Designing a minibinder against a ToxN/AbiQ family toxin

The starting design was a helical minibinder of 85 residues, and its target was a ToxN/AbiQ family toxin from a type III toxin-antitoxin system of Bacillales. All structures and binding outcomes here were computed, not measured.

Target sequence: MKFYRLKNEYVNYLKTFDNKVQDNYNGTRAYIGIVVHIGLYNYFAPLSSYKKSQDKYKKNDTIFKLHSRTNENDKLGLIHINNMIPVLPTELEEIIFANEEEKYSILLQKQYQFILSNEAKINEQAERLYRRVVEKKEIFFVNLSCNFQLLEEKCLLFNKKDENKLHN

Starting binder sequence: SEEELLQKQFPLADRFSNELYSDALLLLYFGLNAESEKEFEEFEEAFYEVVREEVERSGGENAEEKEKRLSSSGDALFAEMERFR

A model of the two together, with the target as the first chain:
Amino acid sequence: MKFYRLKNEYVNYLKTFDNKVQDNYNGTRAYIGIVVHIGLYNYFAPLSSYKKSQDKYKKNDTIFKLHSRTNENDKLGLIHINNMIPVLPTELEEIIFANEEEKYSILLQKQYQFILSNEAKINEQAERLYRRVVEKKEIFFVNLSCNFQLLEEKCLLFNKKDENKLHN
Amino acid sequence: SEEELLQKQFPLADRFSNELYSDALLLLYFGLNAESEKEFEEFEEAFYEVVREEVERSGGENAEEKEKRLSSSGDALFAEMERFR
């Protein structure tokens, strides 16, 4: 499992259809690949750094809290599973830790080590959330999450049909 | 109703960045489902921490005014949720 940045044009395209798609910060936001065996789509969830407000968040299917493997008080932010989006391989740019600013590279490496130890749990939670949104239509998770099915449809339309214009 | 309260939360999206909006909405949901007064107050406090973070990110010259406006919106929502609990 690796960290990626997403092409800004693609993320902005998805944002025109769904305001739950998080801002890409001009292509600088980091994402993690989620292995969810849901049809033909590869999903990617945005990462955020630690904020004090996150300490109050209860465990639930929308988020996955991160801390260092060796010290659970070393909080590293979270994965926003509810904001995961389908992405074609052409829109991915792998993050190489050595190319990043030193402080950020250290953060990403700590996050990565924790994520690797929890890969199965993270993927299982993402699949469960997808079902709660798409199949069960639970109002809380629907309101907090991206519209996964709509974005899957729009993902297919992005690939090479109209490079300069968007159609419904 | 729970749906009516959730609908009142959507206008907040214009006032937060998308990331901080998700955090704010999650905290409002936790408050709505709090099992005790202490737990409710803890989620309310966390919501105002998110407001402060948004103001620090985007406030500029009008930071104090923006904080008051966002906090007043939160006050109204949490007071209404307390009545429904």

The binder's first helix lay against target I139 and N143, and the following loop reached target V21, R29 and K51. Its second helix packed on target F140, L144, Y57, I63 and K58, while its third ran past target K51, K56 and K58. Each variant was made from the best design so far, called the template, and compared with it. Mutations always refer to binder residues.

1. E19->S weakened predicted binding. Binder E19, in the loop, had formed salt bridges with target R29 and K51, and the variant could not be placed reliably on the target. Serine is short and neutral, so the loss of that charge pairing was the likely cause.

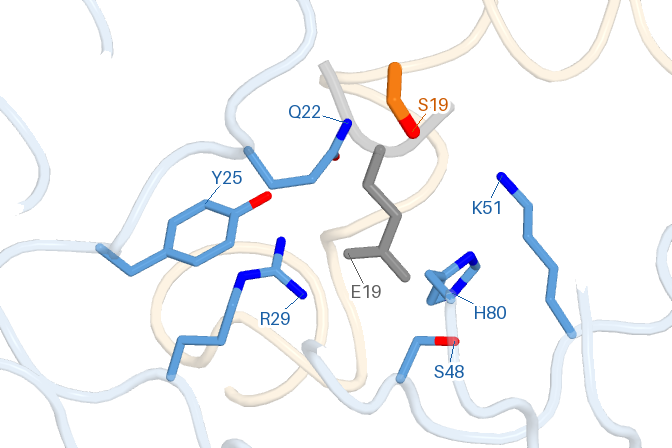
E19->S near target R29 and K51, with the old side chain gray, the new one orange and target residues blue. Throughout, dashed lines are the polar contacts of just the one model drawn; a bond that most other predictions lack is treated as absent in the text.

2. E19->F + E39->V was predicted to reduce affinity relative to the template. Both glutamates had made salt bridges, E19 with target R29 and K51, and E39, in the third helix, with target K58. No dependable complex emerged. Hydrophobic side chains cannot balance those positive charges, although the cost could not be divided between the two mutations.

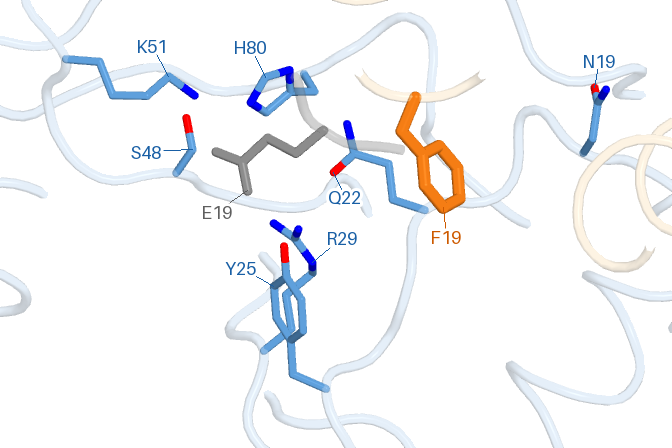
E19->F near target R29 and K51, with the variant laid onto the template's pose.

3. For F30->W + E45->L, modeled binding was weaker than the template's. Binder F30, in the second helix, had packed on target Y57 and K58, whereas E45 only grazed target K56. The variant's placement was uncertain. A larger ring may have fitted poorly, but removing an acid near a lysine could also have contributed.

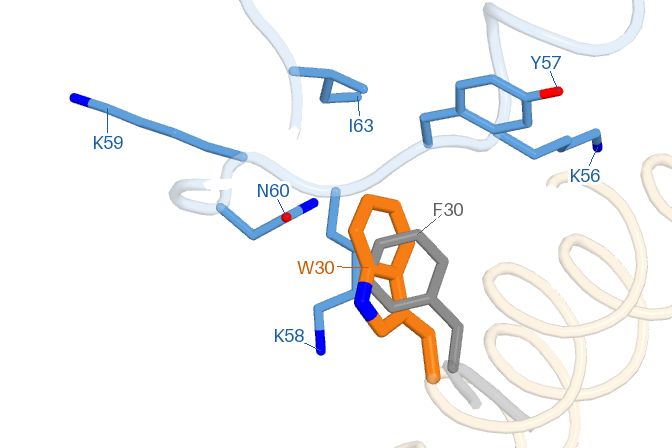
F30->W near target Y57 and K58, with the variant laid onto the template's pose.

4. In the modeled complex, the A46->Q variant bound less favorably than the template. Binder A46, in the third helix, had rested against target K56, and with glutamine the binder found no clear position. Alanine lets a helix approach closely, so the longer side chain may have been hard to accommodate.

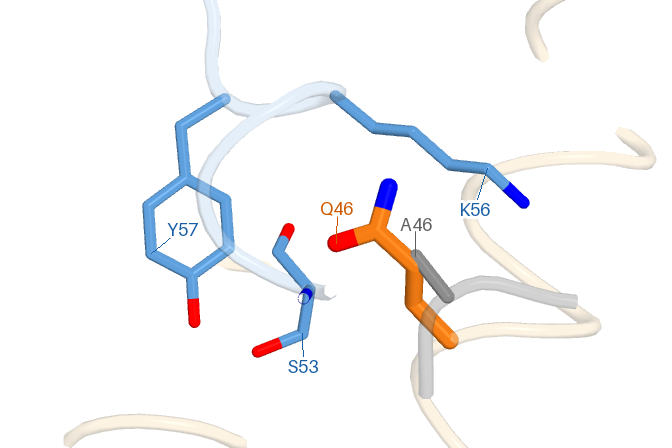
A46->Q beside target S53, K56 and Y57.

5. Once Y21->R + E82->R was made, the predicted interaction was strengthened. Binder Y21, in the second helix, had only brushed target K20, but R21 hydrogen-bonded to the backbone of target N19 and V21. Arginine's long reach and multiple donors suit exposed backbone carbonyls. Position 82 made no lasting contact before or after.

The binder also shifted, gaining hydrogen bonds from its D14 to target N143 and from its S17 and L20 backbones to target K20, while its D23 lost the salt bridge with target K51. R21 was the more plausible contributor, though it was not tested alone. This variant became the template.

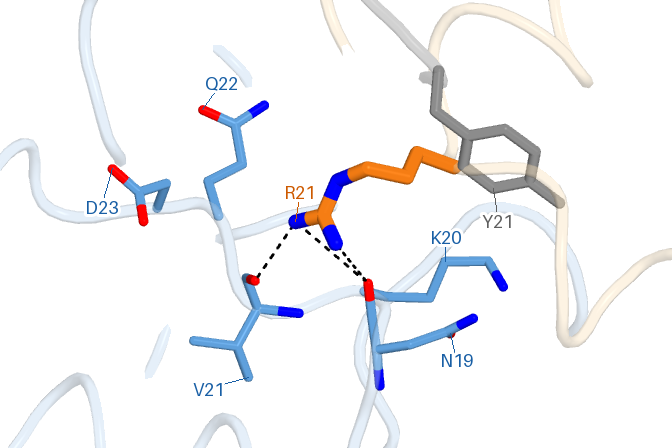
Y21->R beside target N19, K20 and V21.

6. The short version for F43->W was that binding was likely much worse. Binder F43, in the third helix, had packed on target K56 and K58, whose long hydrocarbon stems can lie against a ring. Tryptophan left no credible arrangement of the two proteins, suggesting that the larger ring did not suit this space.

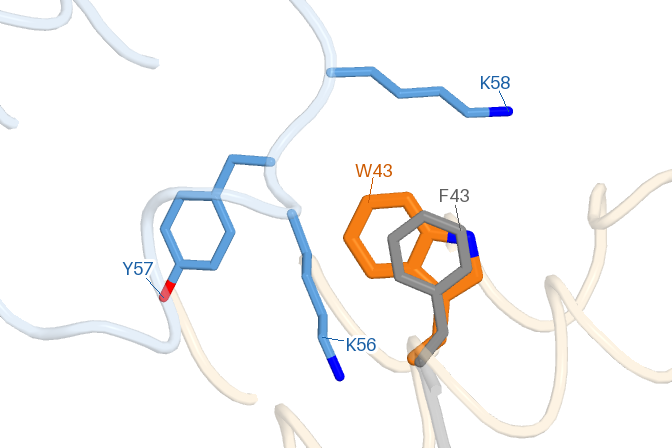
F43->W beside target K56, Y57 and K58.

7. F30->L greatly weakened predicted binding. The binder's phenylalanine had lain against target Y57 and K58, and with leucine the complex could not be modeled with confidence. Leucine is hydrophobic too, so the result suggested that the size and flat shape of the ring mattered.

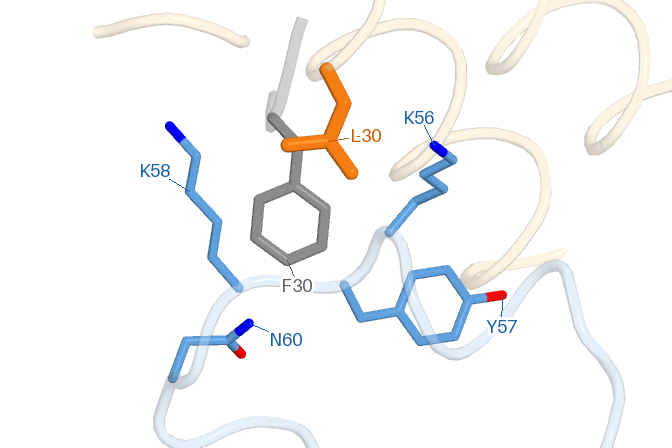
F30->L beside target Y57, K58 and N60.

8. D23->V + F43->D, compared with the template, was predicted to reduce affinity. Binder D23 made only glancing contact with target Y57 and H80 in this template, while F43 packed on target K56 and K58. The variant had no well-defined placement. An acid beside two lysines might seem attractive, but aspartate offers little packing surface, and any benefit did not offset the combined changes.

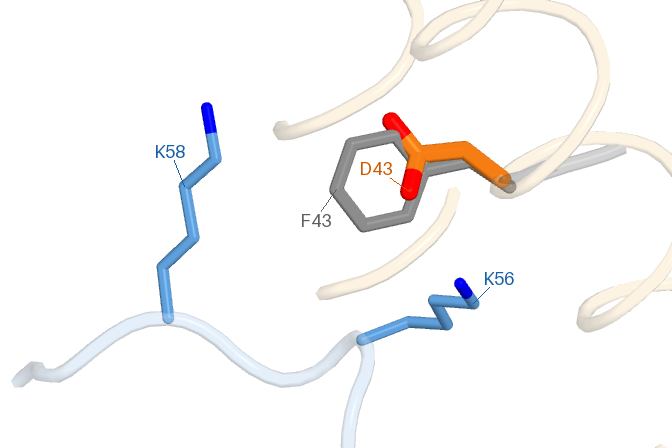
F43->D near target K56 and K58, with the variant laid onto the template's pose.

9. For L25->T + F43->D + R57->Y, computed binding was far weaker than the template's. Binder L25 had packed on target L144, and F43 on target K56 and K58. Binder R57, in the third helix, had both packed on and hydrogen-bonded to target Y25. No trustworthy complex resulted. With three contacting residues replaced at once, none could be blamed individually.

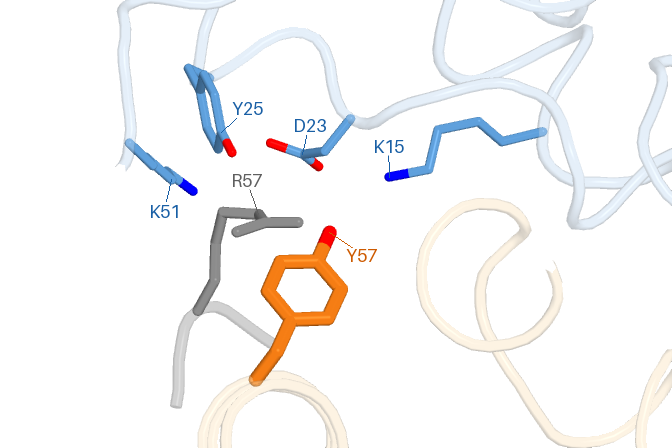
Binder R57->Y near target D23, Y25 and K51.

10. The F30->H + A46->K variant bound much less favorably than the template in the model. Binder F30 had packed on target Y57 and K58, and A46 lightly touched target S53 and K56. The variant's position was unresolved. Histidine is smaller and more polar than phenylalanine, and the new lysine could have repelled target K56, so either may have hurt.

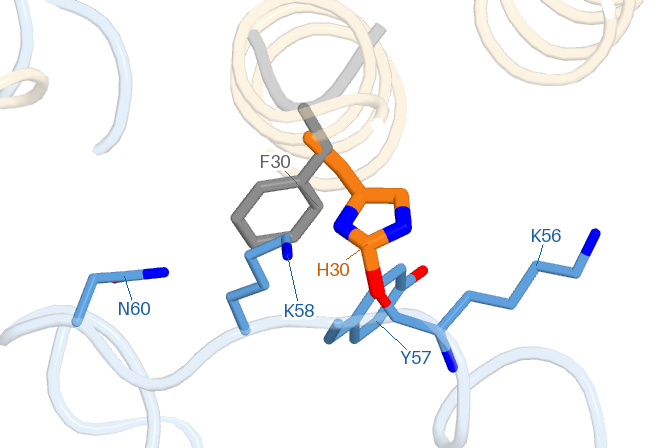
F30->H beside target Y57, K58 and N60.

11. With E49->K in place, the predicted interaction was undermined. Binder E49, in the third helix, had only skimmed target S53, yet the variant lacked a reliable binding mode. So light a contact did not explain the loss. One possibility was that the charge reversal was unwelcome near target K51, K56 and K58.

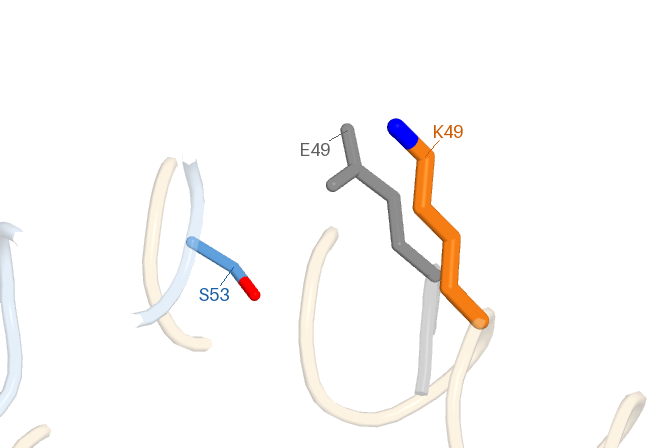
E49->K beside target S53.

12. For Q9->M, the verdict was likely much better binding. Neither side chain at this first-helix position touched the target consistently. The binder shifted, however, and its E3 and L6 gained packing on target I139. The lost contacts included the hydrogen bonds from binder D14 and S17, and binder R21 came close to the like-charged target K20.

The benefit was presumably indirect, perhaps because methionine changed how the first helix settled. This variant became the template.

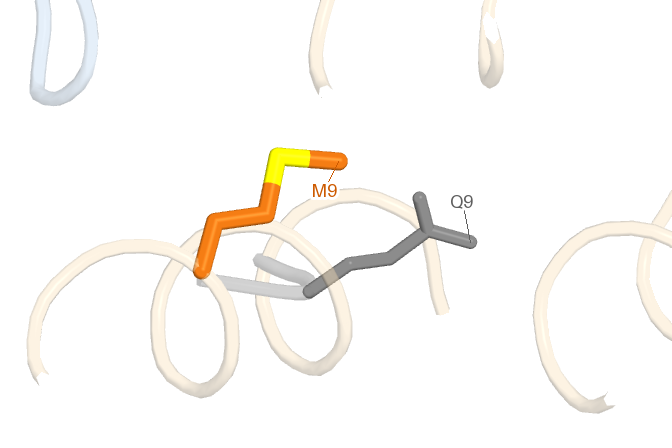
Q9->M, with the old binder laid onto the new pose and no target residue close enough to be drawn.

13. N18->Q + G31->A + F84->R strengthened predicted binding. Binder N18, in the loop, had hydrogen-bonded to the backbone of target N19, and the longer Q18 reached the backbone of both N19 and V21. Positions 31 and 84 had no persistent target contact in either design. The added hydrogen bond may have helped, as may alanine's greater preference for a helix, but neither was isolated. All three mutations entered the template.

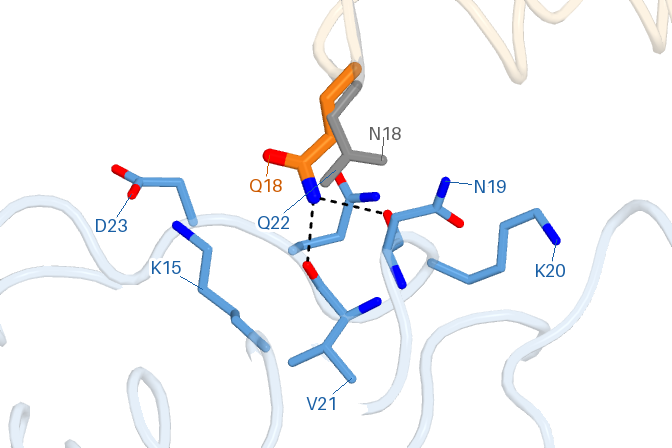
N18->Q beside target N19, K20 and V21.

14. F30->V was predicted to reduce affinity sharply. Binder F30 had packed on target Y57, K58 and N60, whereas valine reached only K58. Binder N33 gained a backbone hydrogen bond and E35 a salt bridge, both with target K58, and binder F43 gained packing on target K56. These apparently could not replace the ring's broad contact, consistent with the leucine result.

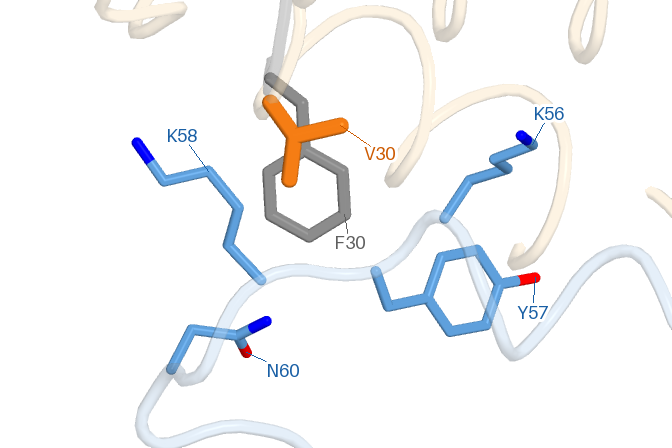
F30->V beside target Y57, K58 and N60.

15. For E44->R + M81->F, modeled binding was about on par with the template's. These positions, in the third and fourth helices, had no sustained target contact before or after, which probably explained their tolerance. Binder F30 lost its packing on target N60 without an evident overall cost. The mutations were not carried forward.

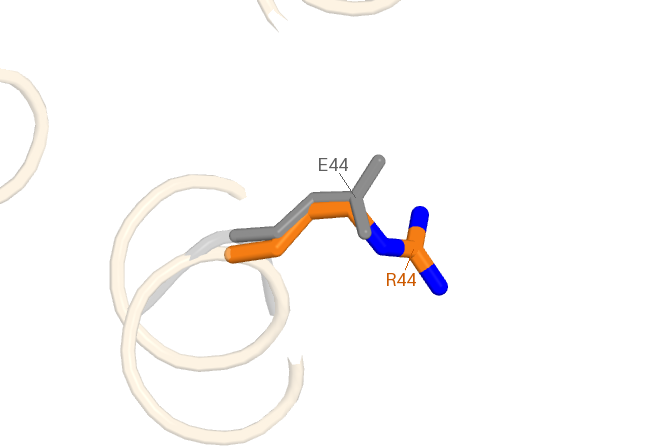
E44->R, with no target residue close enough to be drawn.

16. In the computed complex, the S22->G variant bound far less favorably than the template. Binder S22 had lightly touched target N82 and L144, and glycine lightly touched target Q22 and L144. That small difference did not account for the loss. Glycine's flexibility may have loosened the second helix, which carried much of the interface.

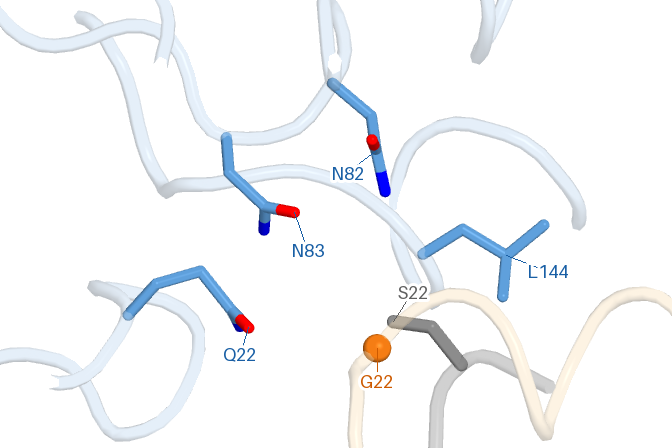
S22->G near target Q22, N82 and L144.

The best design was variant 13, which carried Q9->M + N18->Q + Y21->R + G31->A + E82->R + F84->R. It was predicted to bind far better than the starting design, and its interface was modeled with confidence.

Final binder sequence: SEEELLQKMFPLADRFSQELRSDALLLLYFALNAESEKEFEEFEEAFYEVVREEVERSGGENAEEKEKRLSSSGDALFAEMRRRR

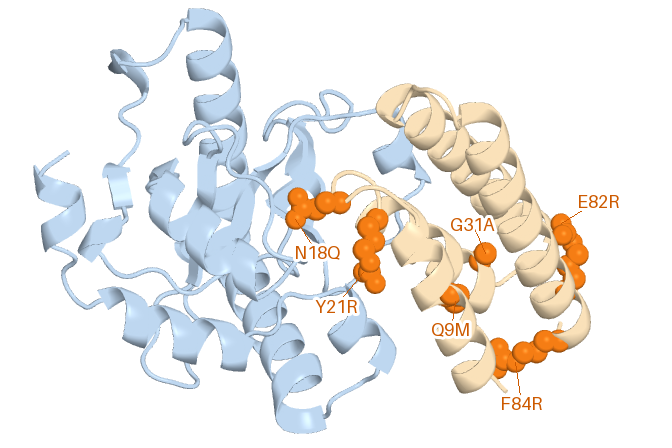
The final complex, with the target pale blue, the binder pale orange and side chains that differ from the start as orange spheres.

For this target, the predictions favored a binder covering two patches with hydrophobic side chains. Binder L6, F10, L25, L26 and Y29 covered the patch formed by target I139, F140 and L144. Binder L27, F30, F43 and A46 covered target K56, Y57 and K58, with phenylalanine preferred at 30 and 43 and small alanine at 46.

Around this packing, the models favored acids facing the target's positive charges: E19 was worth keeping, and in the final design binder D23 and E39 paired with target K51 and K58. Long hydrogen-bond donors accompanied gains at binder positions 18 and 21, with Q18 finally reaching the backbone of target N19 and V21, and R21 reaching target N143. Methionine was favored at 9 despite making no steady contact.

The predictions argued against replacing F30, enlarging F43 or A46, removing the charge at 19, and placing lysine at 49 or glycine at 22.